Target, L-lysine 2,3-aminomutase from Pseudomonadota (possibly a single domain of it): MKAIDHVKVVRIHTRYPLQNPGKVRMELMEELAQAKPTVYLSLHIDHPDELQPEVIEMIRAFKKMGYVLLTQTVFLKTINDDKDTLKTLFLRLFELGVRPYYIYHGQEVTSTRRFVMRLEDEMAIMTQLRNELSGLAFPQHVIDIPSASGKVVVPSDHWQTDTATVTDFYGKTVRTADWSPITN

Starting binder, a 125-residue nanobody: DVQLVESGGGSVQAGGSLRLSCAASGKTSSIFIMGWFRQAPGKEREGVAAGRTITGRTYYADSVKGRFTVSLDNAENTVYLQMNSLKPEDTALYYCAASTSPLAAFDDPDDYDYWGQGTQVTVSS

In silico complex, binder last:
Amino acid sequence: MKAIDHVKVVRIHTRYPLQNPGKVRMELMEELAQAKPTVYLSLHIDHPDELQPEVIEMIRAFKKMGYVLLTQTVFLKTINDDKDTLKTLFLRLFELGVRPYYIYHGQEVTSTRRFVMRLEDEMAIMTQLRNELSGLAFPQHVIDIPSASGKVVVPSDHWQTDTATVTDFYGKTVRTADWSPITN
Amino acid sequence: DVQLVESGGGSVQAGGSLRLSCAASGKTSSIFIMGWFRQAPGKEREGVAAGRTITGRTYYADSVKGRFTVSLDNAENTVYLQMNSLKPEDTALYYCAASTSPLAAFDDPDDYDYWGQGTQVTVSS
């Protein structure tokens, strides 16, 4: 149907409100929130220390306006490169009614190379977080590969596709054929 | 503005210990990370250790892990560096630093807004 060809959802990705909460034009945000289709607002946030009181107040105002609130985060070596920092961030967002959406492997460019983490270290953190967070508070780990279309989902350490096995939280490894007929 | 005053430097033989202190005064409520840098003659200033004021997360350079401990006393706005098992290569001028950025990298001097005058640490063989 041609009416369905139009986008029913608009997603806006920005860091500006977190950097400049007092400069946000709330009248414009109110107008955007009342627009049809539904507006998904994706805020860029990398550390729980960014959730200062004025930022929290702004987030609550956006929520009251009817925005669907999401976040995007980048793994940053020496800044947020540990499980407890990221767990704190995602739990605080969840408490605010903000869904952690994506967490990205960082882009390796000359000016940002020092912040790029080893993918294996990111995967280990994500595996620990998966075991400690509600699914509603857990973002999807992705890579935005420049030479490819779209985002690639990074699998957890729980899954070993080359051996068709899964390793649980307690370290027990089982074959997928032994517990799931779908994987036969 | 924030003022930082270091103390506790001195001379010690290899294997010894020293404890550095840095007291912050002024508008300290805007500080997200406090830490220590060091600079030996002819070398660039390098990050040593730091602590975040809200979460308490600590960071260490690989060269000092297991030997140095950073701690924060938020009630006194003071950061400490306990330096154990000191080596001659730890000889340097040690600077206290503070950042008002929640996204500061602990070891990037460009991310720090306030600096102390420095205190000398000398470790002899």

The site was a largely acidic patch, made up of the target's helical residues D49, E50, R114 and F115 and its loop residues R15, D46, H47, Q52, T78, I79, D81 and D82. Both chains are numbered sequentially, without antibody numbering. All structures and binding effects here were computed, and none has been tested at the bench.

The nanobody began with all three binding loops engaged. CDR1 offered F32, CDR2 supplied R52, I54, R57 and Y59, and CDR3 added P102, L103, A105, F106 and D108. Each variant was built on the best design so far, the current lead, and compared with it.

The first variant combined R52K, R57T and P102R, and predicted binding moved sharply downward. The binder's R52 had hydrogen-bonded to target H47 and formed a salt bridge with D49, its R57 had paired with D81 and D82, and its P102 had rested against D49 and E50. No reliable pose emerged, so even a new arginine near the acids apparently could not offset the disruption.

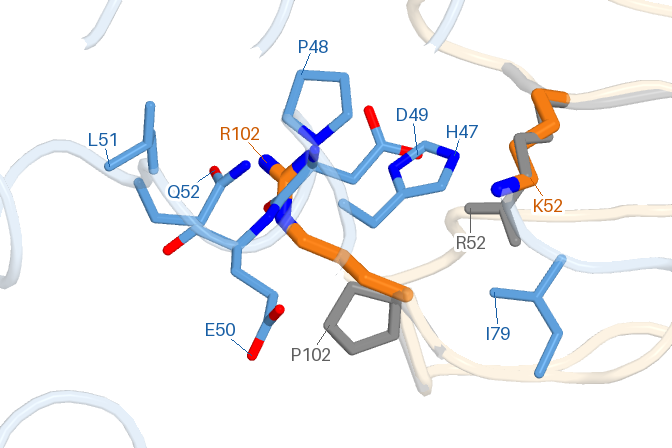
P102R and R52K overlaid on the earlier pose near target H47, D49 and E50, with old side chains gray, new ones orange and target residues blue. The close-ups each come from a single predicted structure, whose polar contacts are dashed; the text follows the consensus of the predictions, so the two can differ.

For modelled binding, F32N, R57Q and A105I together were very harmful. The binder gave up an aromatic ring against target D49 and Q52, lost its positive charge beside D81 and D82, and gained bulk where a small alanine had met F115. Glutamine can hydrogen-bond but cannot form a salt bridge, which may be part of why no convincing complex appeared.

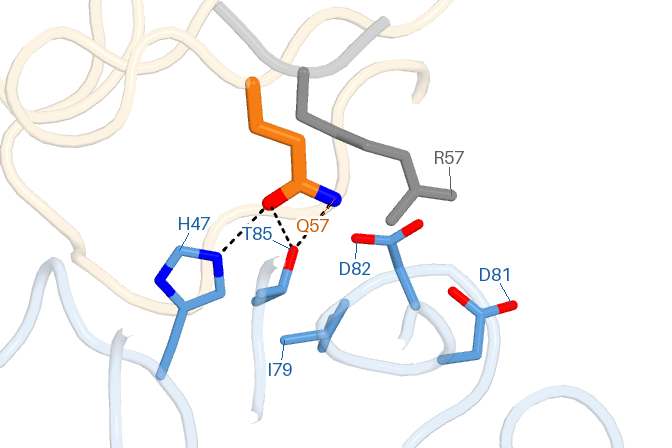
R57Q beside target I79, D81 and D82.

Once F32Y, Y59Q and F106S were made, the predicted interaction was badly undermined. The binder's Y59 and F106 had both leaned on target T78, with Y59 also hydrogen-bonding to the I79 backbone. Two smaller, polar replacements plausibly left that loop uncovered, though the model gave no dependable arrangement to inspect.

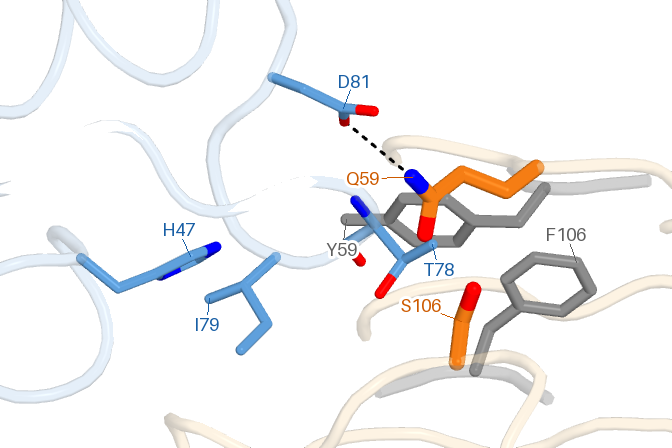
Y59Q and F106S near target T78 and I79.

Introduced into the binder, Y59L, L103V and F106L gave a severely compromised computed affinity. This time the replacements around target T78 were hydrophobic, while valine shortened the side chain that had reached E50. The pose was again uncertain, hinting that greasy side chains alone may not substitute for broad, flat rings.

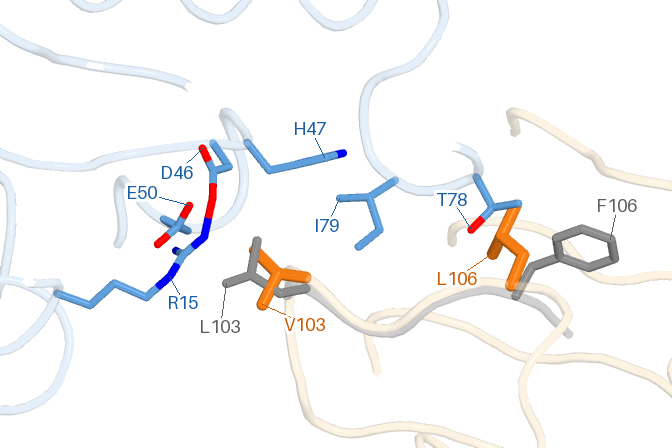
L103V and F106L near target E50, T78 and I79.

With F32Y, R52K and D107L, expected binding fell steeply, and the binder's position became unclear. Its D107 had only grazed target R114, whereas R52 had engaged both H47 and D49. Lysine keeps the charge but lacks arginine's flat guanidinium group, a possible cost that could not be separated from the other mutations.

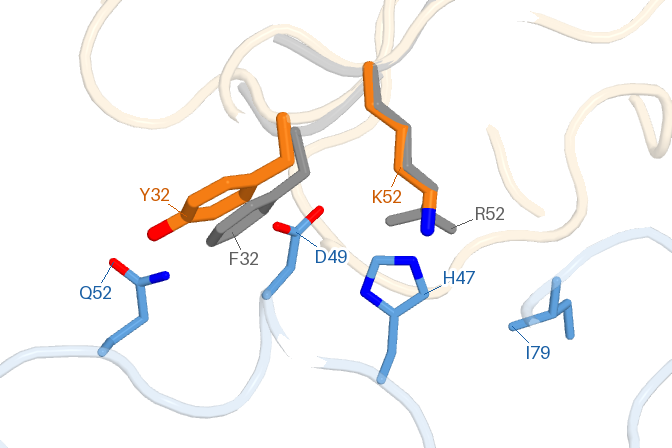
F32Y and R52K superimposed on the earlier pose beside target H47, D49 and Q52.

The pair R52D and L103V was highly detrimental to predicted binding. Aspartate put a negative charge where the binder had been pairing with target D49, and valine offered less reach toward E50. Repulsion is a reasonable suspicion, although no trustworthy pose was available to show it.

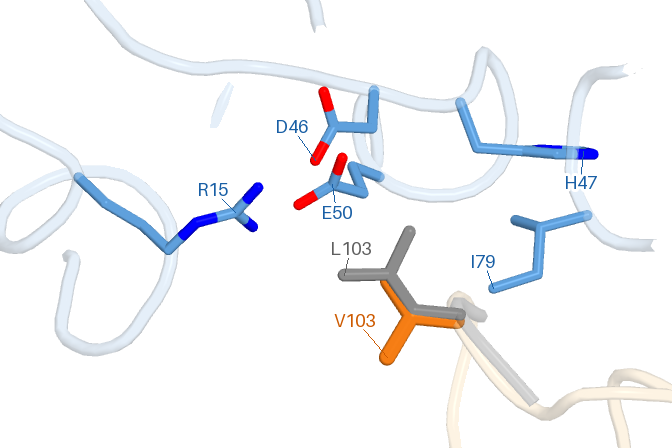
L103V placed on the earlier pose near target D46, H47 and E50.

After R52L, T55A and R57N, the modelled interaction was far weaker. The binder's T55 had scarcely met target D49, but the two arginines had supplied its salt bridges to D49, D81 and D82. Neutralizing both against such an acidic surface seems the likelier reason that the complex was left unresolved.

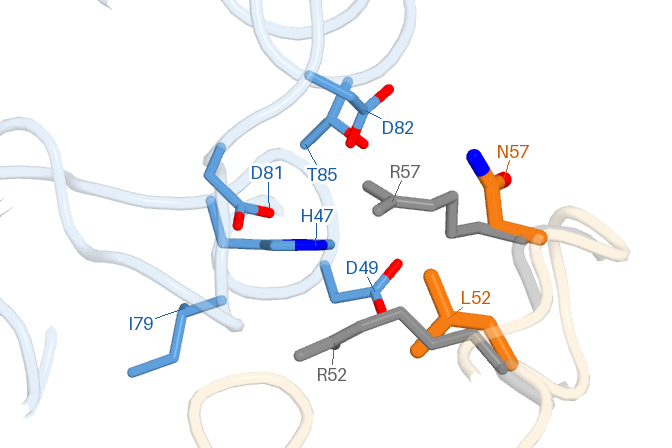
R52L and R57N overlaid on the earlier pose near target H47, D49, D81 and D82.

F32L, R52K and D107E gave a much poorer predicted affinity, with no clear docking arrangement. On paper all were conservative, keeping the binder hydrophobic beside target Q52, positive beside D49 and negative near R114. The result suggests that shape mattered here as well as chemical class.

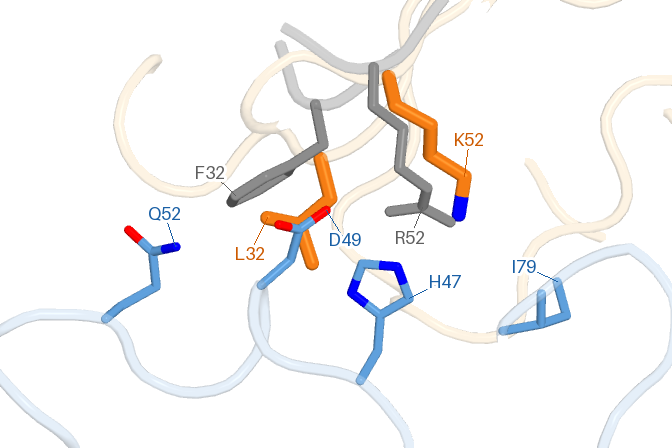
F32L and R52K beside target H47, D49 and Q52.

For R52Y, I54L and Y59A, the computed direction was strongly downward. Tyrosine removed the binder's charge near target H47 and D49, leucine reshaped a side chain touching D49, and alanine stripped away the ring and hydroxyl that had met T78 and I79. Without a credible pose, the damage could not be apportioned.

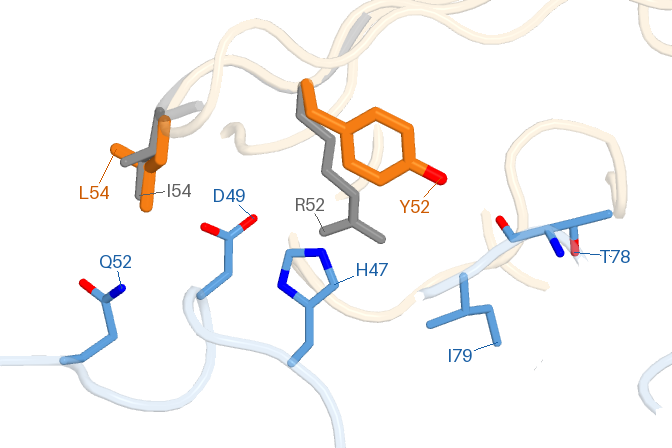
I54L and R52Y mapped onto the earlier pose near target H47, D49 and Q52.

Combining I54P with L103F proved very costly for expected binding. The original binder residues had lain against the neighboring target acids D49 and E50, respectively. Proline may have distorted CDR2, or phenylalanine may have crowded the space that leucine filled, but the prediction was too uncertain to tell.

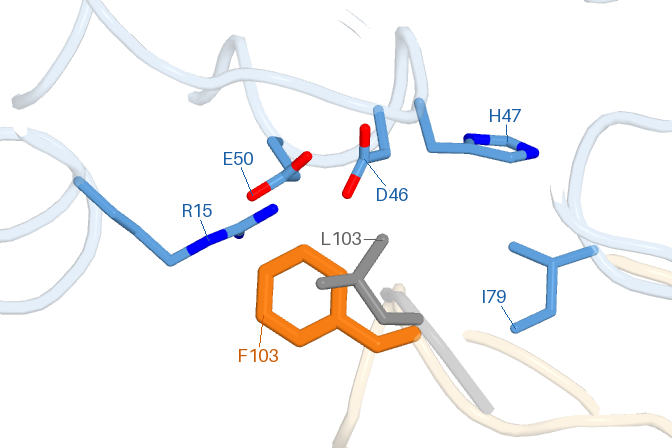
L103F set onto the earlier pose near target D46, H47 and E50.

With Y59I and P102F in place, the predicted interaction deteriorated greatly and had no well-defined geometry. Isoleucine could not reproduce the binder's side-chain hydrogen bond to the backbone of target I79. Phenylalanine, meanwhile, replaced a compact proline that had fitted against D49 and E50 and may also have braced CDR3.

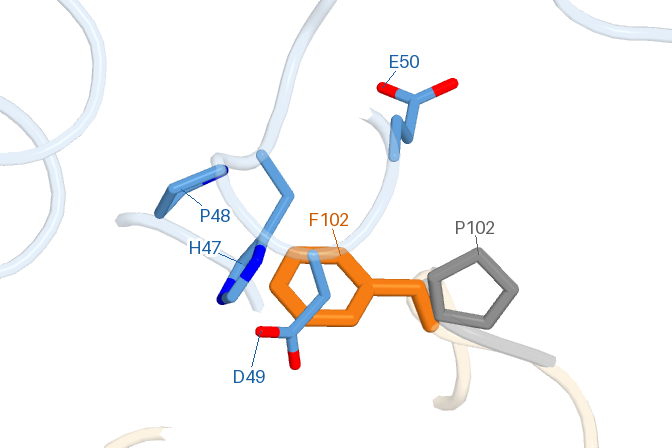
P102F overlaid on the earlier pose beside target P48, D49 and E50.

A binder carrying I54T, L103Y and D108N had a far lower modelled affinity. Its contact with target D49 was handed to a smaller polar residue, its contact with E50 to a bulky ring, and the charge that had paired with R114 was removed. Any of these could explain why it found no settled position.

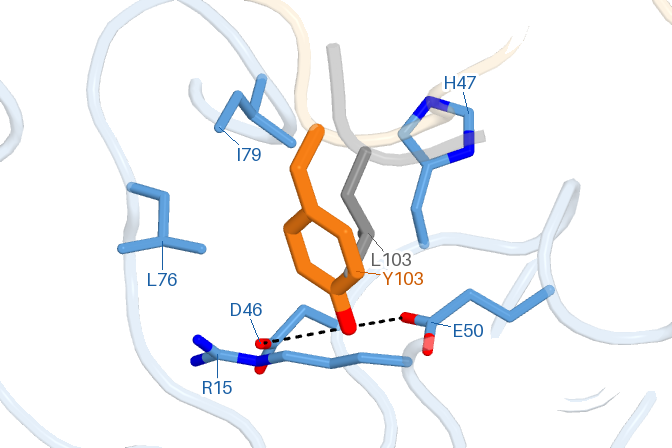
L103Y near target R15, D46 and E50.

R52N and P102K sent predicted binding sharply down. In effect, they moved a positive charge from the binder position contacting target H47 and D49 to the one against D49 and E50. No convincing complex resulted, suggesting again that a basic residue near these acids was not sufficient in itself.

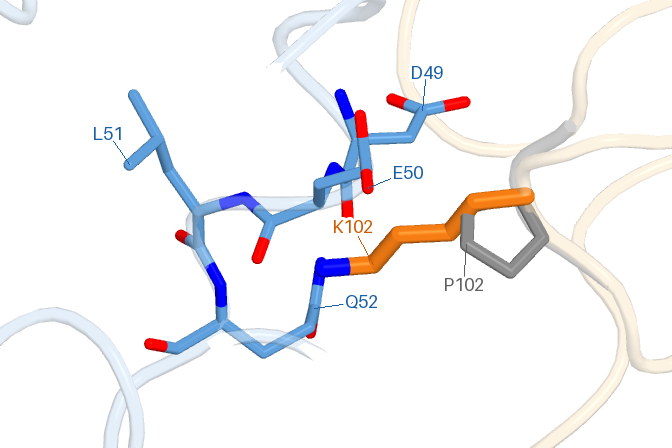
P102K superimposed on the earlier pose beside target D49, E50 and Q52.

For computed binding, F32Y with I54V was plainly harmful. Here the pose could be read: the binder's Y32 kept its packing against target D49 and Q52 and added a hydrogen bond to Q52, while the shorter V54 only brushed D49. The lost packing may have outweighed the new bond, or the hydroxyl may have carried a cost of its own. The starting design remained the current lead.

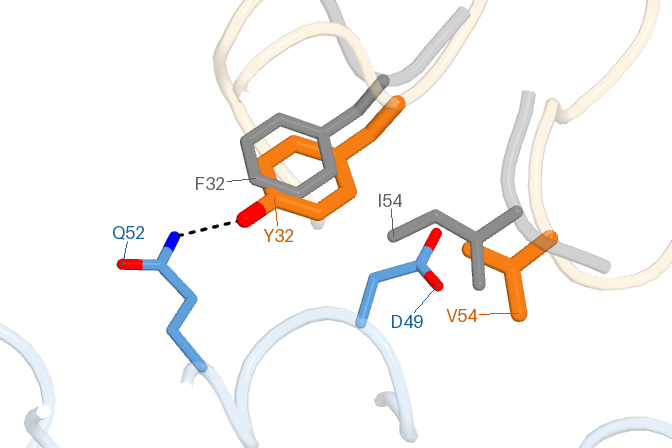
F32Y and I54V beside target D49 and Q52.

Once T53I, I54R and F106W were made, the predicted interaction was strengthened, and all three were carried forward in the new current lead. The binder's R54 hydrogen-bonded to target Q52, in place of isoleucine's packing on D49. W106 lay against T78 as phenylalanine had, and position 53 had no steady target contact before or after.

There were losses too. The binder's R52 still rested on target H47 but gave up its hydrogen bond there and its salt bridge to D49, while Y59 switched its backbone hydrogen bond from I79 to T78. A long, positive side chain near the acids and a broader ring on T78 are both plausible benefits, but no mutation was tested alone.

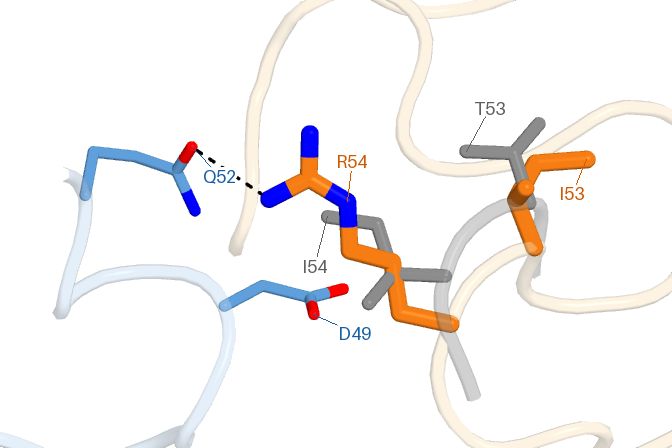
I54R and T53I with target D49 and Q52.

Introduced into this lead, R52H and P102Y left the expected affinity heavily compromised, with no reliable pose. Histidine shortened the binder side chain lying on target H47, and tyrosine put a large ring where proline had met D49 and E50. R52 may have remained useful without its salt bridge, or the trouble may have lain with position 102.

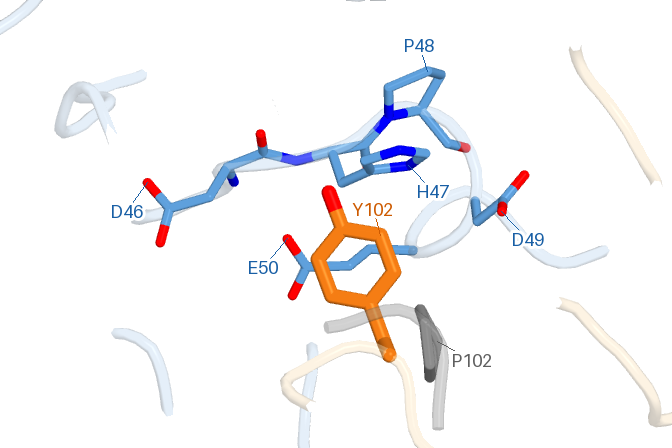
P102Y laid onto the earlier pose near target H47, D49 and E50.

With F32W, Y59K and L103I, modelled binding dropped a long way. The binder had a larger ring to accommodate at target D49 and Q52, a flexible lysine in place of the tyrosine bonded to T78, and a differently branched side chain at E50. The complex could not be placed with confidence, leaving poor fit as an inference only.

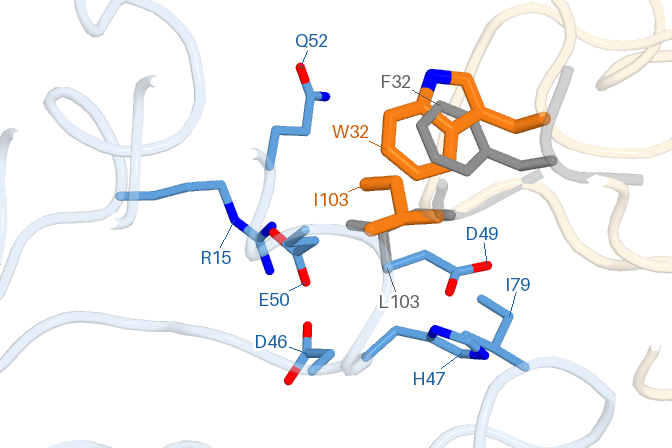
F32W and L103I near target D49, E50 and Q52.

T55S and Y112F together were beneficial for predicted binding, and both were kept. The binder's T55 had made only glancing contact with target H47 and P48, and serine made no steady contact at all. Position 112 had no lasting contact with the target as either residue. These contacts do not explain the gain, though an indirect effect on loop shape is possible.

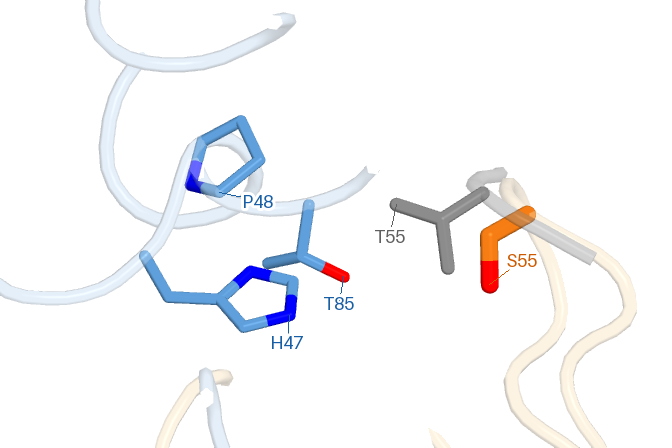
T55S near target H47, P48 and T85.

That variant was the best overall. It carried T53I, I54R, T55S, F106W and Y112F and was predicted to bind far better than the start, with a moderately confident interface.

Final binder: DVQLVESGGGSVQAGGSLRLSCAASGKTSSIFIMGWFRQAPGKEREGVAAGRIRSGRTYYADSVKGRFTVSLDNAENTVYLQMNSLKPEDTALYYCAASTSPLAAWDDPDDFDYWGQGTQVTVSS

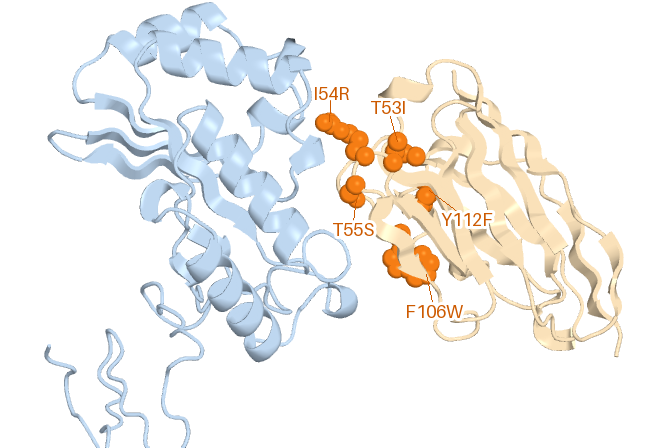
The whole final complex, with the target pale blue, the binder pale orange and side chains that differ from the start as orange spheres.

The predictions favor a binder that combines well-placed charges with close packing. In the final model, binder R57 formed salt bridges with target D81 and D82, R52 lay on H47, and R54 now packed against D49. The positive target residue R114 was met by acids, with both D107 and D108 forming salt bridges to it.

Around those charges, the models favor aromatic rings on target T78, with tyrosine at binder position 59 to reach the backbone and tryptophan at 106. They also favor keeping binder F32 against D49 and Q52, a compact P102 against D49 and E50, L103 against D46 and E50, and a small A105 against F115.

The changes to avoid, on this evidence, are replacing binder R52 or R57, even with lysine at 52, giving up the rings at 59 or 106, putting large or basic residues at 102, and reshaping 32 or 103. Every variant changed several residues at once, so these are predicted preferences drawn from combinations, and no single position was shown to be indispensable.